The target is SseB protein N-terminal domain-containing protein.

Target sequence: MFKKLKQKSLQKQTERNIRQRDASQVNEPLTKLGLLVDESEFQDFEELYDFSMLLGIQRKDVKVFSFLPTKQKLPSLRQNQIYHKDFTWKGEIHNQNAREFLEMPFDVLIGYYKGSHEFLDLMVSASKAKFKVGVARADPRFYDLIIEIEPEEISAFKTELKKYLKILKKIS

Starting nanobody, numbered sequentially along the chain: EVQLVESGGGLVQPGRSLTLSCAASGFIFIDYTMGWYRQAPGKQRELVAAIGNIVRLYADSVKGRFTISRDNAKNSIYLQMNSLRPEDTALYYCAAALDGLDFQYWGQGTQVTVSS

Computed backbone of the complex, before any changes:
């Protein structure tokens, strides 16, 4: 019962964020890259940081934040992790590192999780990123570019991402 | 002979919805990226949305309101336009590109007018 009420509250906040997004500045070249990851689907973080070499940016300018699908009541989270209890009943994100990640003005943010995810969808919608990229079965309301490739096919995704970021003049 | 035929344009009130369709012929449809462009009077033509087999792309001004889709069996693409605004008023063109967003085939356009 509580999970259904929380889910509805998060969905309402996500919809508000979609309506309020200022997306007027999508033409900026790529320097800072953010990634949001579901750890139930993908755990190879080195492959994510290796986007820096692929896209010609510095490794320090790639930031990864992940959702941990844990049932533990008080888990010991990494500084770049969030779990379900960090989201309040009012749809607020009670995790200071996540708030800081969402306030960063990434040139590109990649929602690297397939389909619908109530917590990560909220985070993508709240991010200050200038340009947002989704993967397989991503909700088109959140994203500027959707590449319908499953997260486990990261080599194919990297190939298509590089192609389209060149076409859009975000990389050379 | 390549043909792109748009339909579904019209006059609608702000906040309403409209669906555009484009029927394509004369090329192997699955090999092409398809797109919707629009041109308002006195303005340059701008990309609204594009769709390949595995890629979708949206302009900022329409994201969250417009959805592009394709039906390869009918050689057609669609643009679902929700929450229409007066600034969406334009001539909407269907376009086709074999590679990336280098569109080389164009339809004649269908007029969308959003006015109270």
């Amino acid at each position: 019962m509580f999970k259904k009420l929380k889910q509805k509250s998060l969905q309402k906040q996500t919809e508000r964020n979609i309506r309020q997004r200022d997306a007027s500045q999508v033409n900026e070249p790529l320097t800072k890259l953010g990634l949001l990851v579901d750890e139930s689907e993908f755990q190879d973080f080195e492959e994510l940081y290796d986007f820096s070499m692929l896209l010609g940016i510095q490794r320090k300018d790639v930031k990864v934040f992940s959702f941990l699908p844990t049932k533990q009541k008080l888990p010991s989270l990494r500084q770049n992790q969030i779990y379900h209890k960090d989201f309040t009943w009012k749809g607020e994100i009670h995790n200071q590192n996540a708030r800081e990640f969402l306030e960063m003005p990434f040139d590109v943010l990649i929602g690297y999780y397939k389909g619908s995810h109530e917590f990560l969808d909220l985070m993508v919608s709240a991010s200050k990123a200038k340009f947002k990229v989704g993967v397989a079965r991503a909700d088109p309301r959140f994203y500027d570019l959707i590449i319908e490739i499953e997260p486990e096919e990261i080599s194919a995704f990297k190939t298509e991402l590089k192609k389209y970021l060149k076409i859009l003049k975000k990389i050379s | 002979e390549v043909q792109l035929v748009e339909s579904g344009g019209g006059l609608v009130q702000p906040g309403r919805s409209l669906t555009l369709s484009c029927a394509a012929s004369g090329f192997i449809f699955i090999d092409y990226t398809m797109g919707w462009y629009r041109q308002a009077p006195g303005k340059q033509r701008e990309l609204v949305a594009a769709i390949g087999n595995i890629v979708r792309l949206y302009a900022d001004s329409v994201k969250g309101r417009f959805t592009i889709s394709r039906d390869n069996a009918k050689n057609s693409i669609y643009l679902q336009m929700n929450s229409l605004r007066p600034e969406d008023t334009a001539l909407y063109y269907c376009a086709a590109a074999l590679d990336g967003l280098d569109f080389q085939y164009w339809g004649q356009g269908t007029q969308v007018t959003v006015s109270s």

All structures and effects on binding described here are computed, and none has been measured.

The first mutant has isoleucine in place of both Leu57, in the binder's CDR2, and Gly100, in CDR3. Leu57 rests against target Leu145 and Leu168, while Gly100 only grazes target Tyr164 and Ile167. This variant is predicted to bind far less tightly than the starting design. It finds no reliable position on the target, and the two mutations cannot be judged separately.

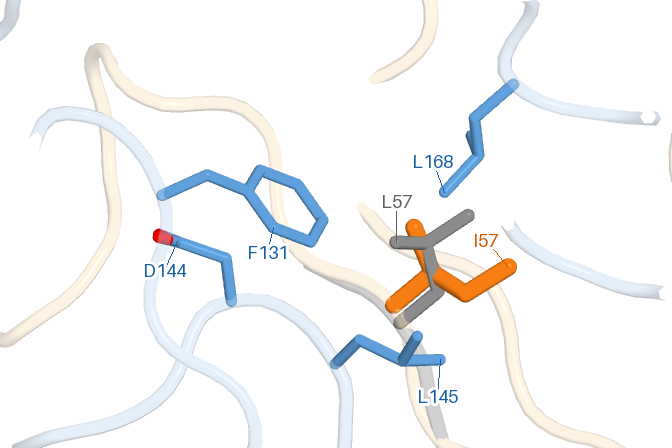
Isoleucine in place of Leu57, with the old side chain gray, the new one orange and target Phe131, Asp144, Leu145 and Leu168 blue. Dashes in these pictures mark polar contacts in a single prediction; the text goes by what most predictions agree on, which may be fewer bonds.

Threonine in place of Leu101 alters a CDR3 residue that lies against target Ile167. In the prediction, the mutation makes little difference to binding, and it is not kept. Thr101 hardly reaches Ile167, but binder Thr33 now meets that residue and hydrogen-bonds to target Tyr164. These gains may offset the loss, along with lost contacts to target Pro140 and Arg21.

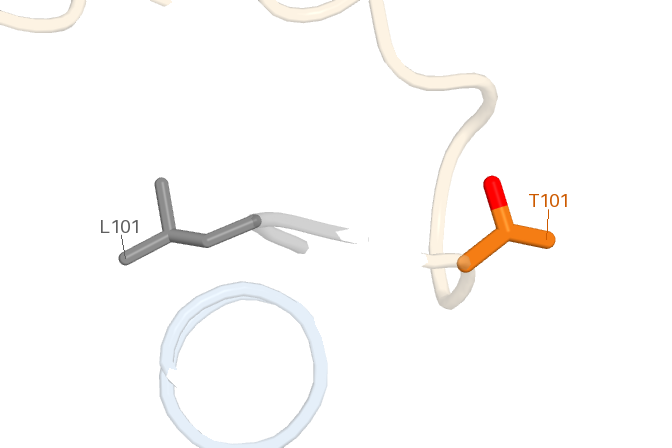
Threonine in place of Leu101, with the old binder laid onto the new pose and no target residue near enough to draw.

Tryptophan in place of Leu57 enlarges the side chain that meets target Leu145 and Leu168. As computed, it appears to compromise binding severely relative to the starting design. No dependable complex emerges, possibly because the indole ring is too large for the space that leucine fills.

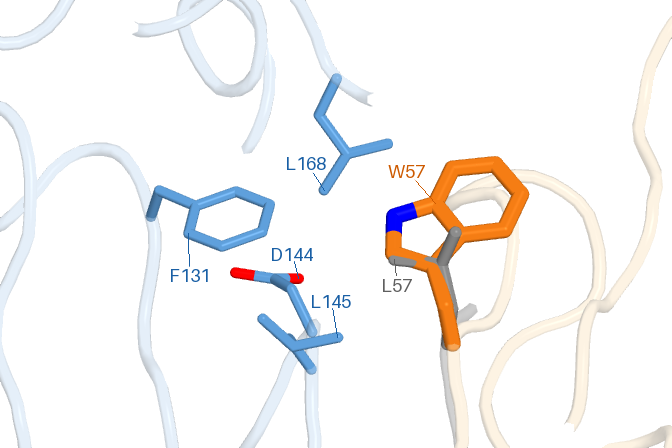
Tryptophan in place of Leu57, with target Phe131, Asp144, Leu145 and Leu168.

The next mutant carries lysine in place of Arg56 and arginine in place of Tyr58, both in CDR2. Arg56 forms a backbone hydrogen bond with target Ile146 and a salt bridge with Glu148; Tyr58 pairs its backbone with target Asp144 and leans on Pro140. The variant is expected to bind less tightly than the starting design. Its placement is uncertain, so the contacts cannot show whether the shorter cation or the missing aromatic ring matters more.

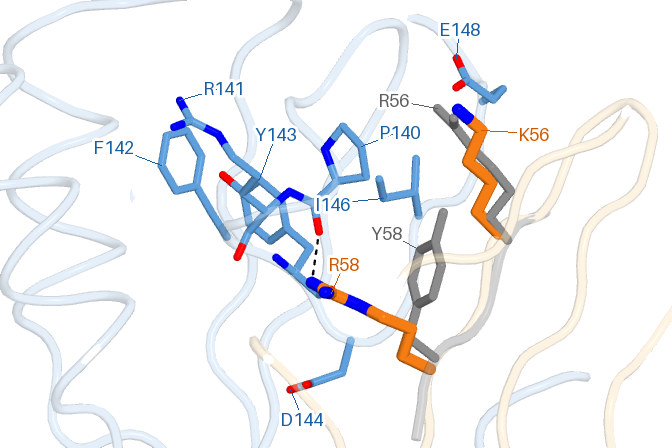
Lysine in place of Arg56 and arginine in place of Tyr58, with target residues including Pro140, Asp144, Ile146 and Glu148.

Tyrosine in place of Gly100 adds a ring where CDR3 just brushes target Tyr164 and Ile167. The modelled result is a large loss for binding against the starting design. The binder has no well-defined pose, which suggests that this part of the loop cannot house a bulky side chain.

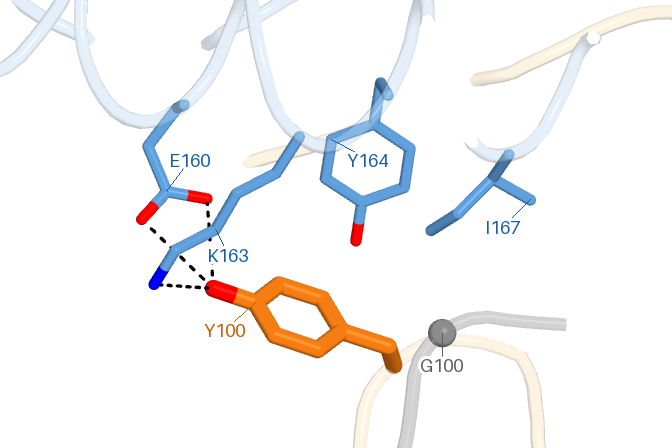
Tyrosine in place of Gly100, with target Glu160, Lys163, Tyr164 and Ile167.

Valine in place of Leu57 shortens the side chain lying on target Leu145 and Leu168. In the computation, this appears to weaken binding greatly compared with the starting design, and no trustworthy pose results. Since both a smaller and a larger hydrophobic residue fare badly, the site probably selects for leucine's length and shape.

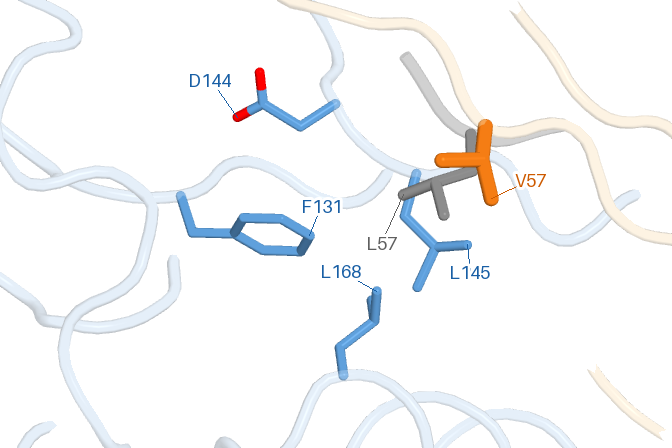
Valine in place of Leu57, with target Phe131, Asp144, Leu145 and Leu168.

Another mutant combines methionine in place of Arg56 with valine in place of Leu57. The arginine engages target Ile146 and Glu148, and the leucine target Leu145 and Leu168. The pair is predicted to bind much less tightly than the starting design. The complex is again unresolved. Valine alone is enough for such a loss, so little can be inferred about methionine.

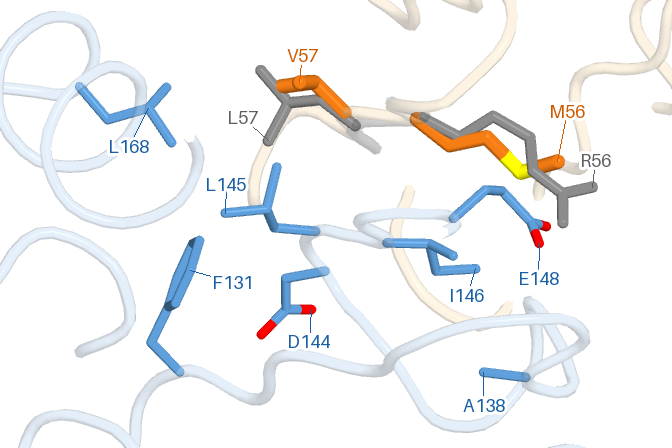
Methionine in place of Arg56 and valine in place of Leu57, with target residues including Leu145, Ile146, Glu148 and Leu168.

Lysine in place of Ile54 changes a CDR2 residue that touches target Ile149 and Glu160 and shares a backbone hydrogen bond with Glu148. The predicted effect on binding is neutral, and the starting design remains the best design so far. Lys54 retains the backbone bond and the Ile149 contact, but leaves Glu160 and forms no salt bridge. The position seems to tolerate a charge without necessarily profiting from it.

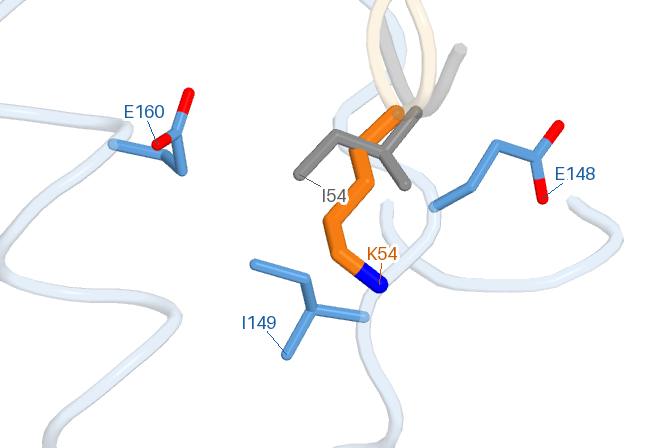
Lysine in place of Ile54, with target Glu148, Ile149 and Glu160.

Tryptophan in place of Tyr58 comes together with valine in place of Leu101. Tyr58 contacts target Pro140 and the backbone of Asp144, while Leu101 sits against target Ile167. As modelled, the combination appears to impair binding relative to the starting design. The binder cannot be placed with confidence, and either the larger ring or the shorter aliphatic chain could be responsible.

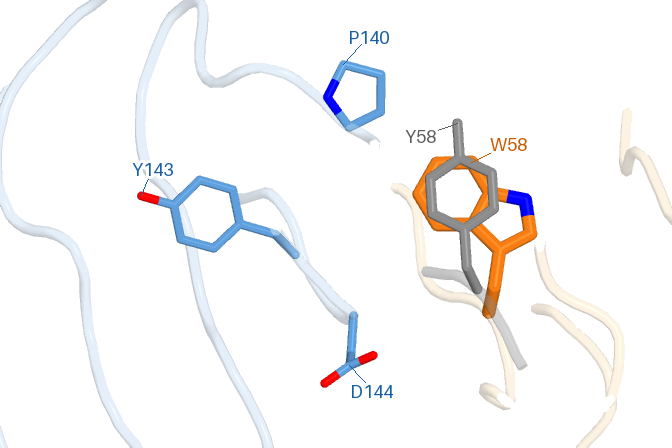
Tryptophan in place of Tyr58, with target Pro140, Tyr143 and Asp144.

Serine in place of Gly100 puts a small polar group where the binder skims target Tyr164 and Ile167. This variant is expected to bind more tightly than the starting design and becomes the best design so far. Ser100 itself scarcely meets Ile167. In CDR2, however, Val55 gains contacts with target Leu145 and Ile147, and Leu57 with target Phe131, while framework Lys63 loses some packing. The benefit may be indirect, with serine restraining CDR3 and letting CDR2 settle onto the hydrophobic surface.

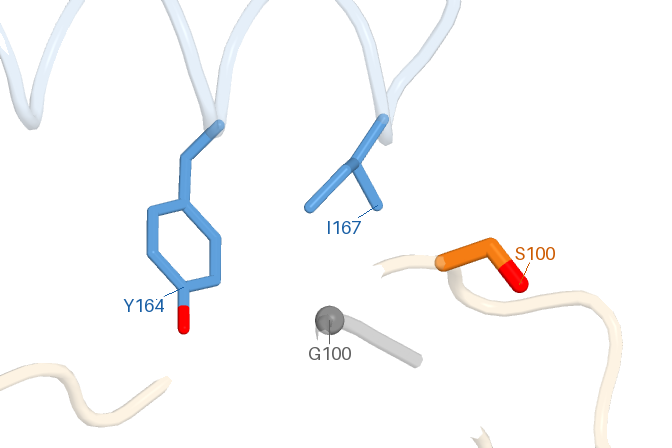
Serine in place of Gly100, with target Tyr164 and Ile167.

With Ser100 carried forward, phenylalanine in place of Leu57 changes a side chain that now meets target Phe131 and Leu145. The mutation is computed to be a major loss for binding. Phe57 touches Phe131 and Asp144 but gives up Leu145, and binder Leu101 parts from target Leu168. The flat, rigid ring probably cannot reproduce leucine's fit.

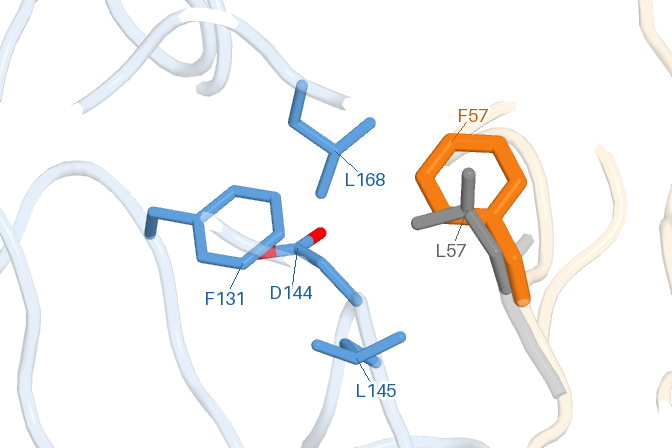
Phenylalanine in place of Leu57, with target Phe131, Asp144, Leu145 and Leu168.

Tryptophan in place of Val55 enlarges a CDR2 residue nestled among target Leu145, Ile147 and Tyr164. In the prediction, it appears to reduce binding relative to the best design so far. Trp55 keeps all three neighbors and adds a hydrogen bond to Tyr164, so the contacts do not explain the decline. Crowding is one possibility.

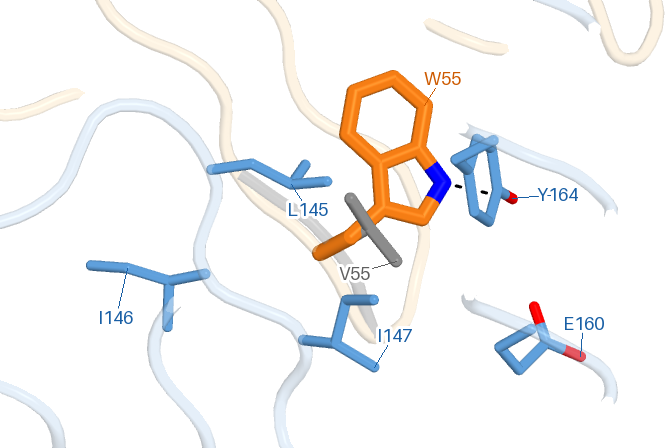
Tryptophan in place of Val55, with target Leu145, Ile146, Ile147, Glu160 and Tyr164.

Arginine in place of Ile54 returns to the residue that lies on target Ile149 and Glu160 and pairs with the backbone of Glu148. The variant is predicted to bind more tightly than the best design so far, and Arg54 is kept alongside Ser100. It preserves the backbone bond and the Ile149 contact and forms a salt bridge with target Glu153. Arginine's longer reach and broad guanidinium group may explain why it helps on this acidic patch when lysine, tried before Ser100 was present, does not.

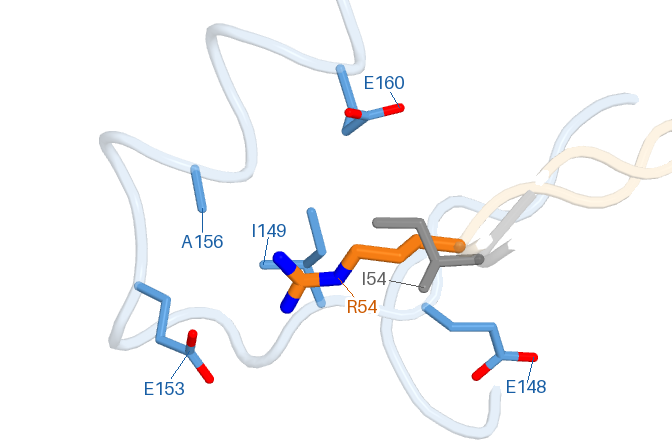
Arginine in place of Ile54, with target Glu148, Ile149, Glu153, Ala156 and Glu160.

The next mutant has isoleucine in place of Thr33, in CDR1, and methionine in place of Arg56. Thr33 makes only glancing contact with target Tyr164, while Arg56 bonds to the backbone of target Ile146 and pairs its charge with Glu148. Together the mutations are a large predicted gain for binding, and both join the best design so far. Ile33 presses against target Tyr164 and Ile167. Met56 keeps the backbone bond and exchanges the salt bridge for packing against Ile146. Greater burial of nonpolar surface is a likely reason, although neither mutation can be credited alone.

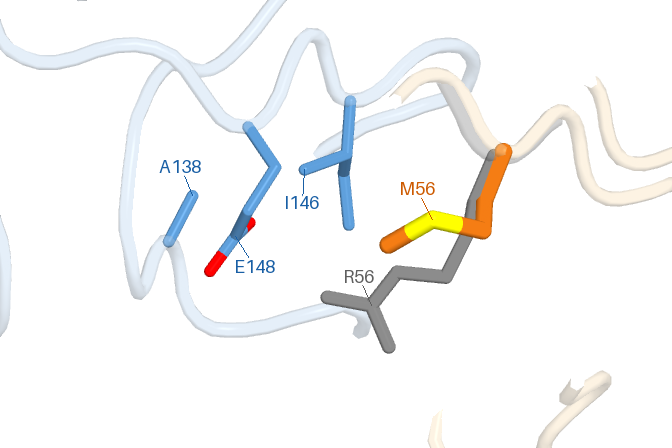
Methionine in place of Arg56, with target Ala138, Ile146 and Glu148.

Lysine in place of Ser100 lengthens a side chain at the fringe of target Ile167. As computed, it appears to damage binding badly compared with the best design so far. Lys100 gains no real contact, while binder Ile33 loses target Tyr164 and binder Asp99 loses its salt bridge to target Lys163. As with tyrosine here, bulk may displace the loop, and a positive charge near Lys163 could add to the cost.

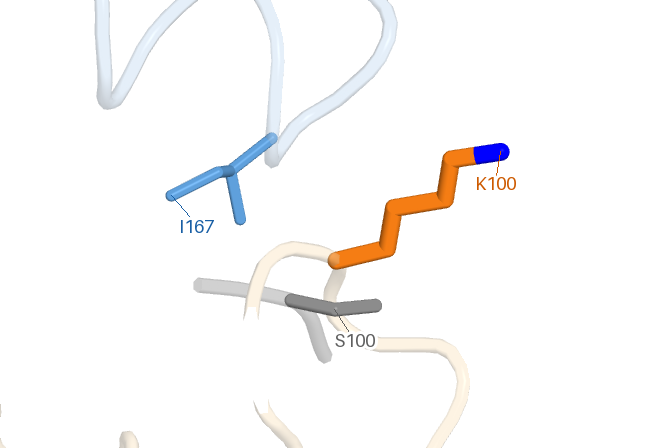
Lysine in place of Ser100, with target Ile167.

Phenylalanine in place of Met56 is paired with leucine in place of Asp99, in CDR3. Met56 holds target Ile146 through both packing and a backbone bond, and Asp99 lies against target Lys163 in a salt bridge. This variant is expected to bind less tightly than the best design so far. Phe56 retains both interactions with Ile146, whereas Leu99 leaves Lys163 and only brushes target Ile167. The lost charge pair is a plausible cause, though the ring may also contribute.

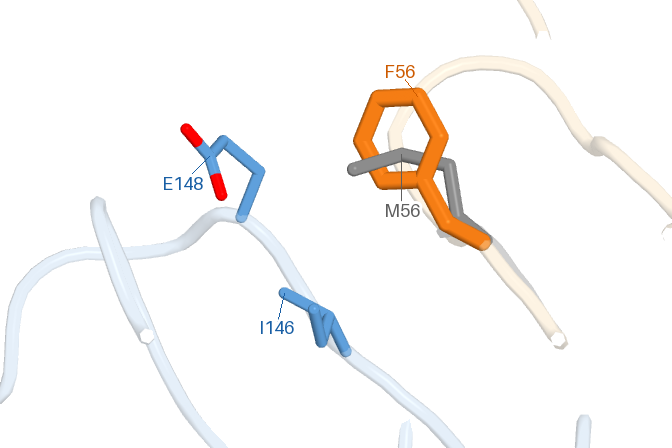
Phenylalanine in place of Met56, with target Ile146 and Glu148.

Another mutant carries phenylalanine in place of Arg54 and lysine in place of Leu57. In the best design so far, Arg54 contacts target Ile149 and the backbone of Glu148, and Leu57 sits among target Phe131, Leu145 and Leu168. The modelled outcome is a loss for binding. Phe54 keeps the arginine's contacts and adds target Glu160, but Lys57 retains only Leu168. Binder Tyr58 also loses its backbone bond to target Asp144, and binder Asp60 its salt bridge to target Arg21. A charge in the hydrophobic site is the likelier cause, although it is not tested alone.

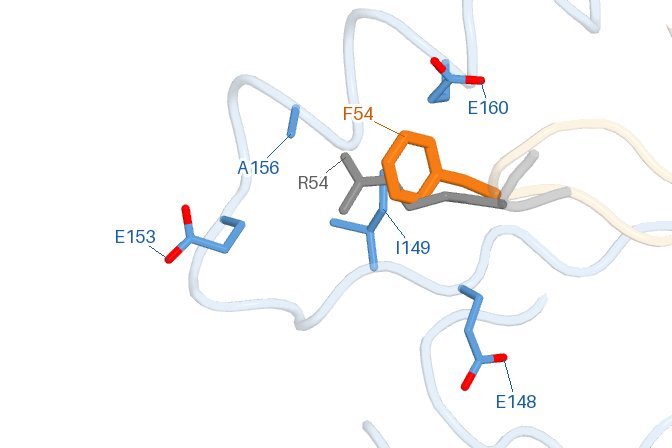
Phenylalanine in place of Arg54, with target Glu148, Ile149, Glu153, Ala156 and Glu160.

Glycine in place of Asp99 changes the CDR3 residue that lies along target Lys163 and pairs with its charge. In the prediction, it appears to weaken binding relative to the best design so far. Gly99 makes only marginal contact with target Ile167. The missing salt bridge probably accounts for the decline, consistent with the mutant bearing leucine here, and added loop flexibility may play a part.

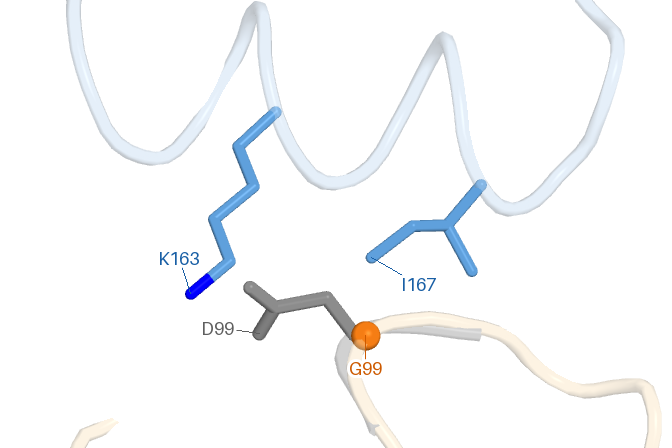
Glycine in place of Asp99, with target Lys163 and Ile167.

The best design overall has isoleucine in place of Thr33, arginine in place of Ile54, methionine in place of Arg56 and serine in place of Gly100. Its interface is modelled with confidence, and it is predicted to bind far better than the starting nanobody.

Final sequence: EVQLVESGGGLVQPGRSLTLSCAASGFIFIDYIMGWYRQAPGKQRELVAAIGNRVMLYADSVKGRFTISRDNAKNSIYLQMNSLRPEDTALYYCAAALDSLDFQYWGQGTQVTVSS

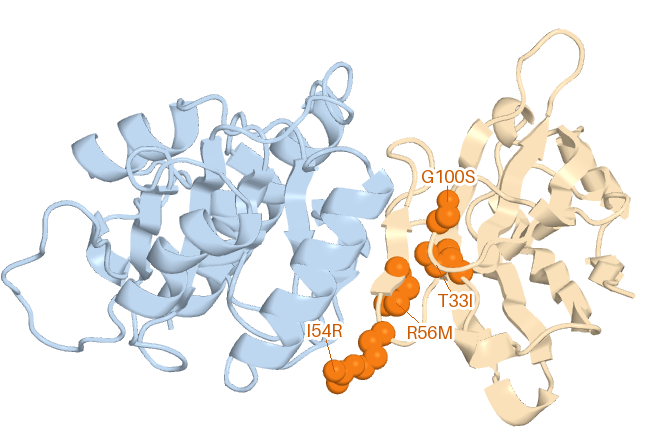
The whole final complex, with the target pale blue, the binder pale orange and the side chains that differ from the start as orange spheres.

The predictions favor a binder whose CDR2 runs alongside a target strand, with backbone hydrogen bonds from binder positions 54, 56 and 58 to target Glu148, Ile146 and Asp144, respectively. Between these, binder Val55 and Leu57 fit a hydrophobic surface formed by target Phe131, Leu145, Ile147, Tyr164 and Leu168. Leucine at 57 looks especially important, since every mutant that replaces it fares worse. Arginine is preferred at 54, near several target glutamates, although its salt bridge to Glu153 does not persist in the final model. Isoleucine at 33 and methionine at 56 are favored as a pair, adding nonpolar contact with the target's helix and strand.

In CDR3, the predictions favor aspartate at 99 opposite target Lys163 and a small residue, preferably serine, at 100. Position 101 accepts threonine about as well as leucine. Framework Asp60 and Lys63 form salt bridges with target Arg21 and Asp144, but their contribution is untested. The changes to avoid are aromatic or shorter side chains at 57, and probably charged ones, as well as tryptophan at 55, large residues at 100 and removal of the acid at 99. Tyrosine remains the safer choice at 58, though its replacements are seen only alongside other mutations.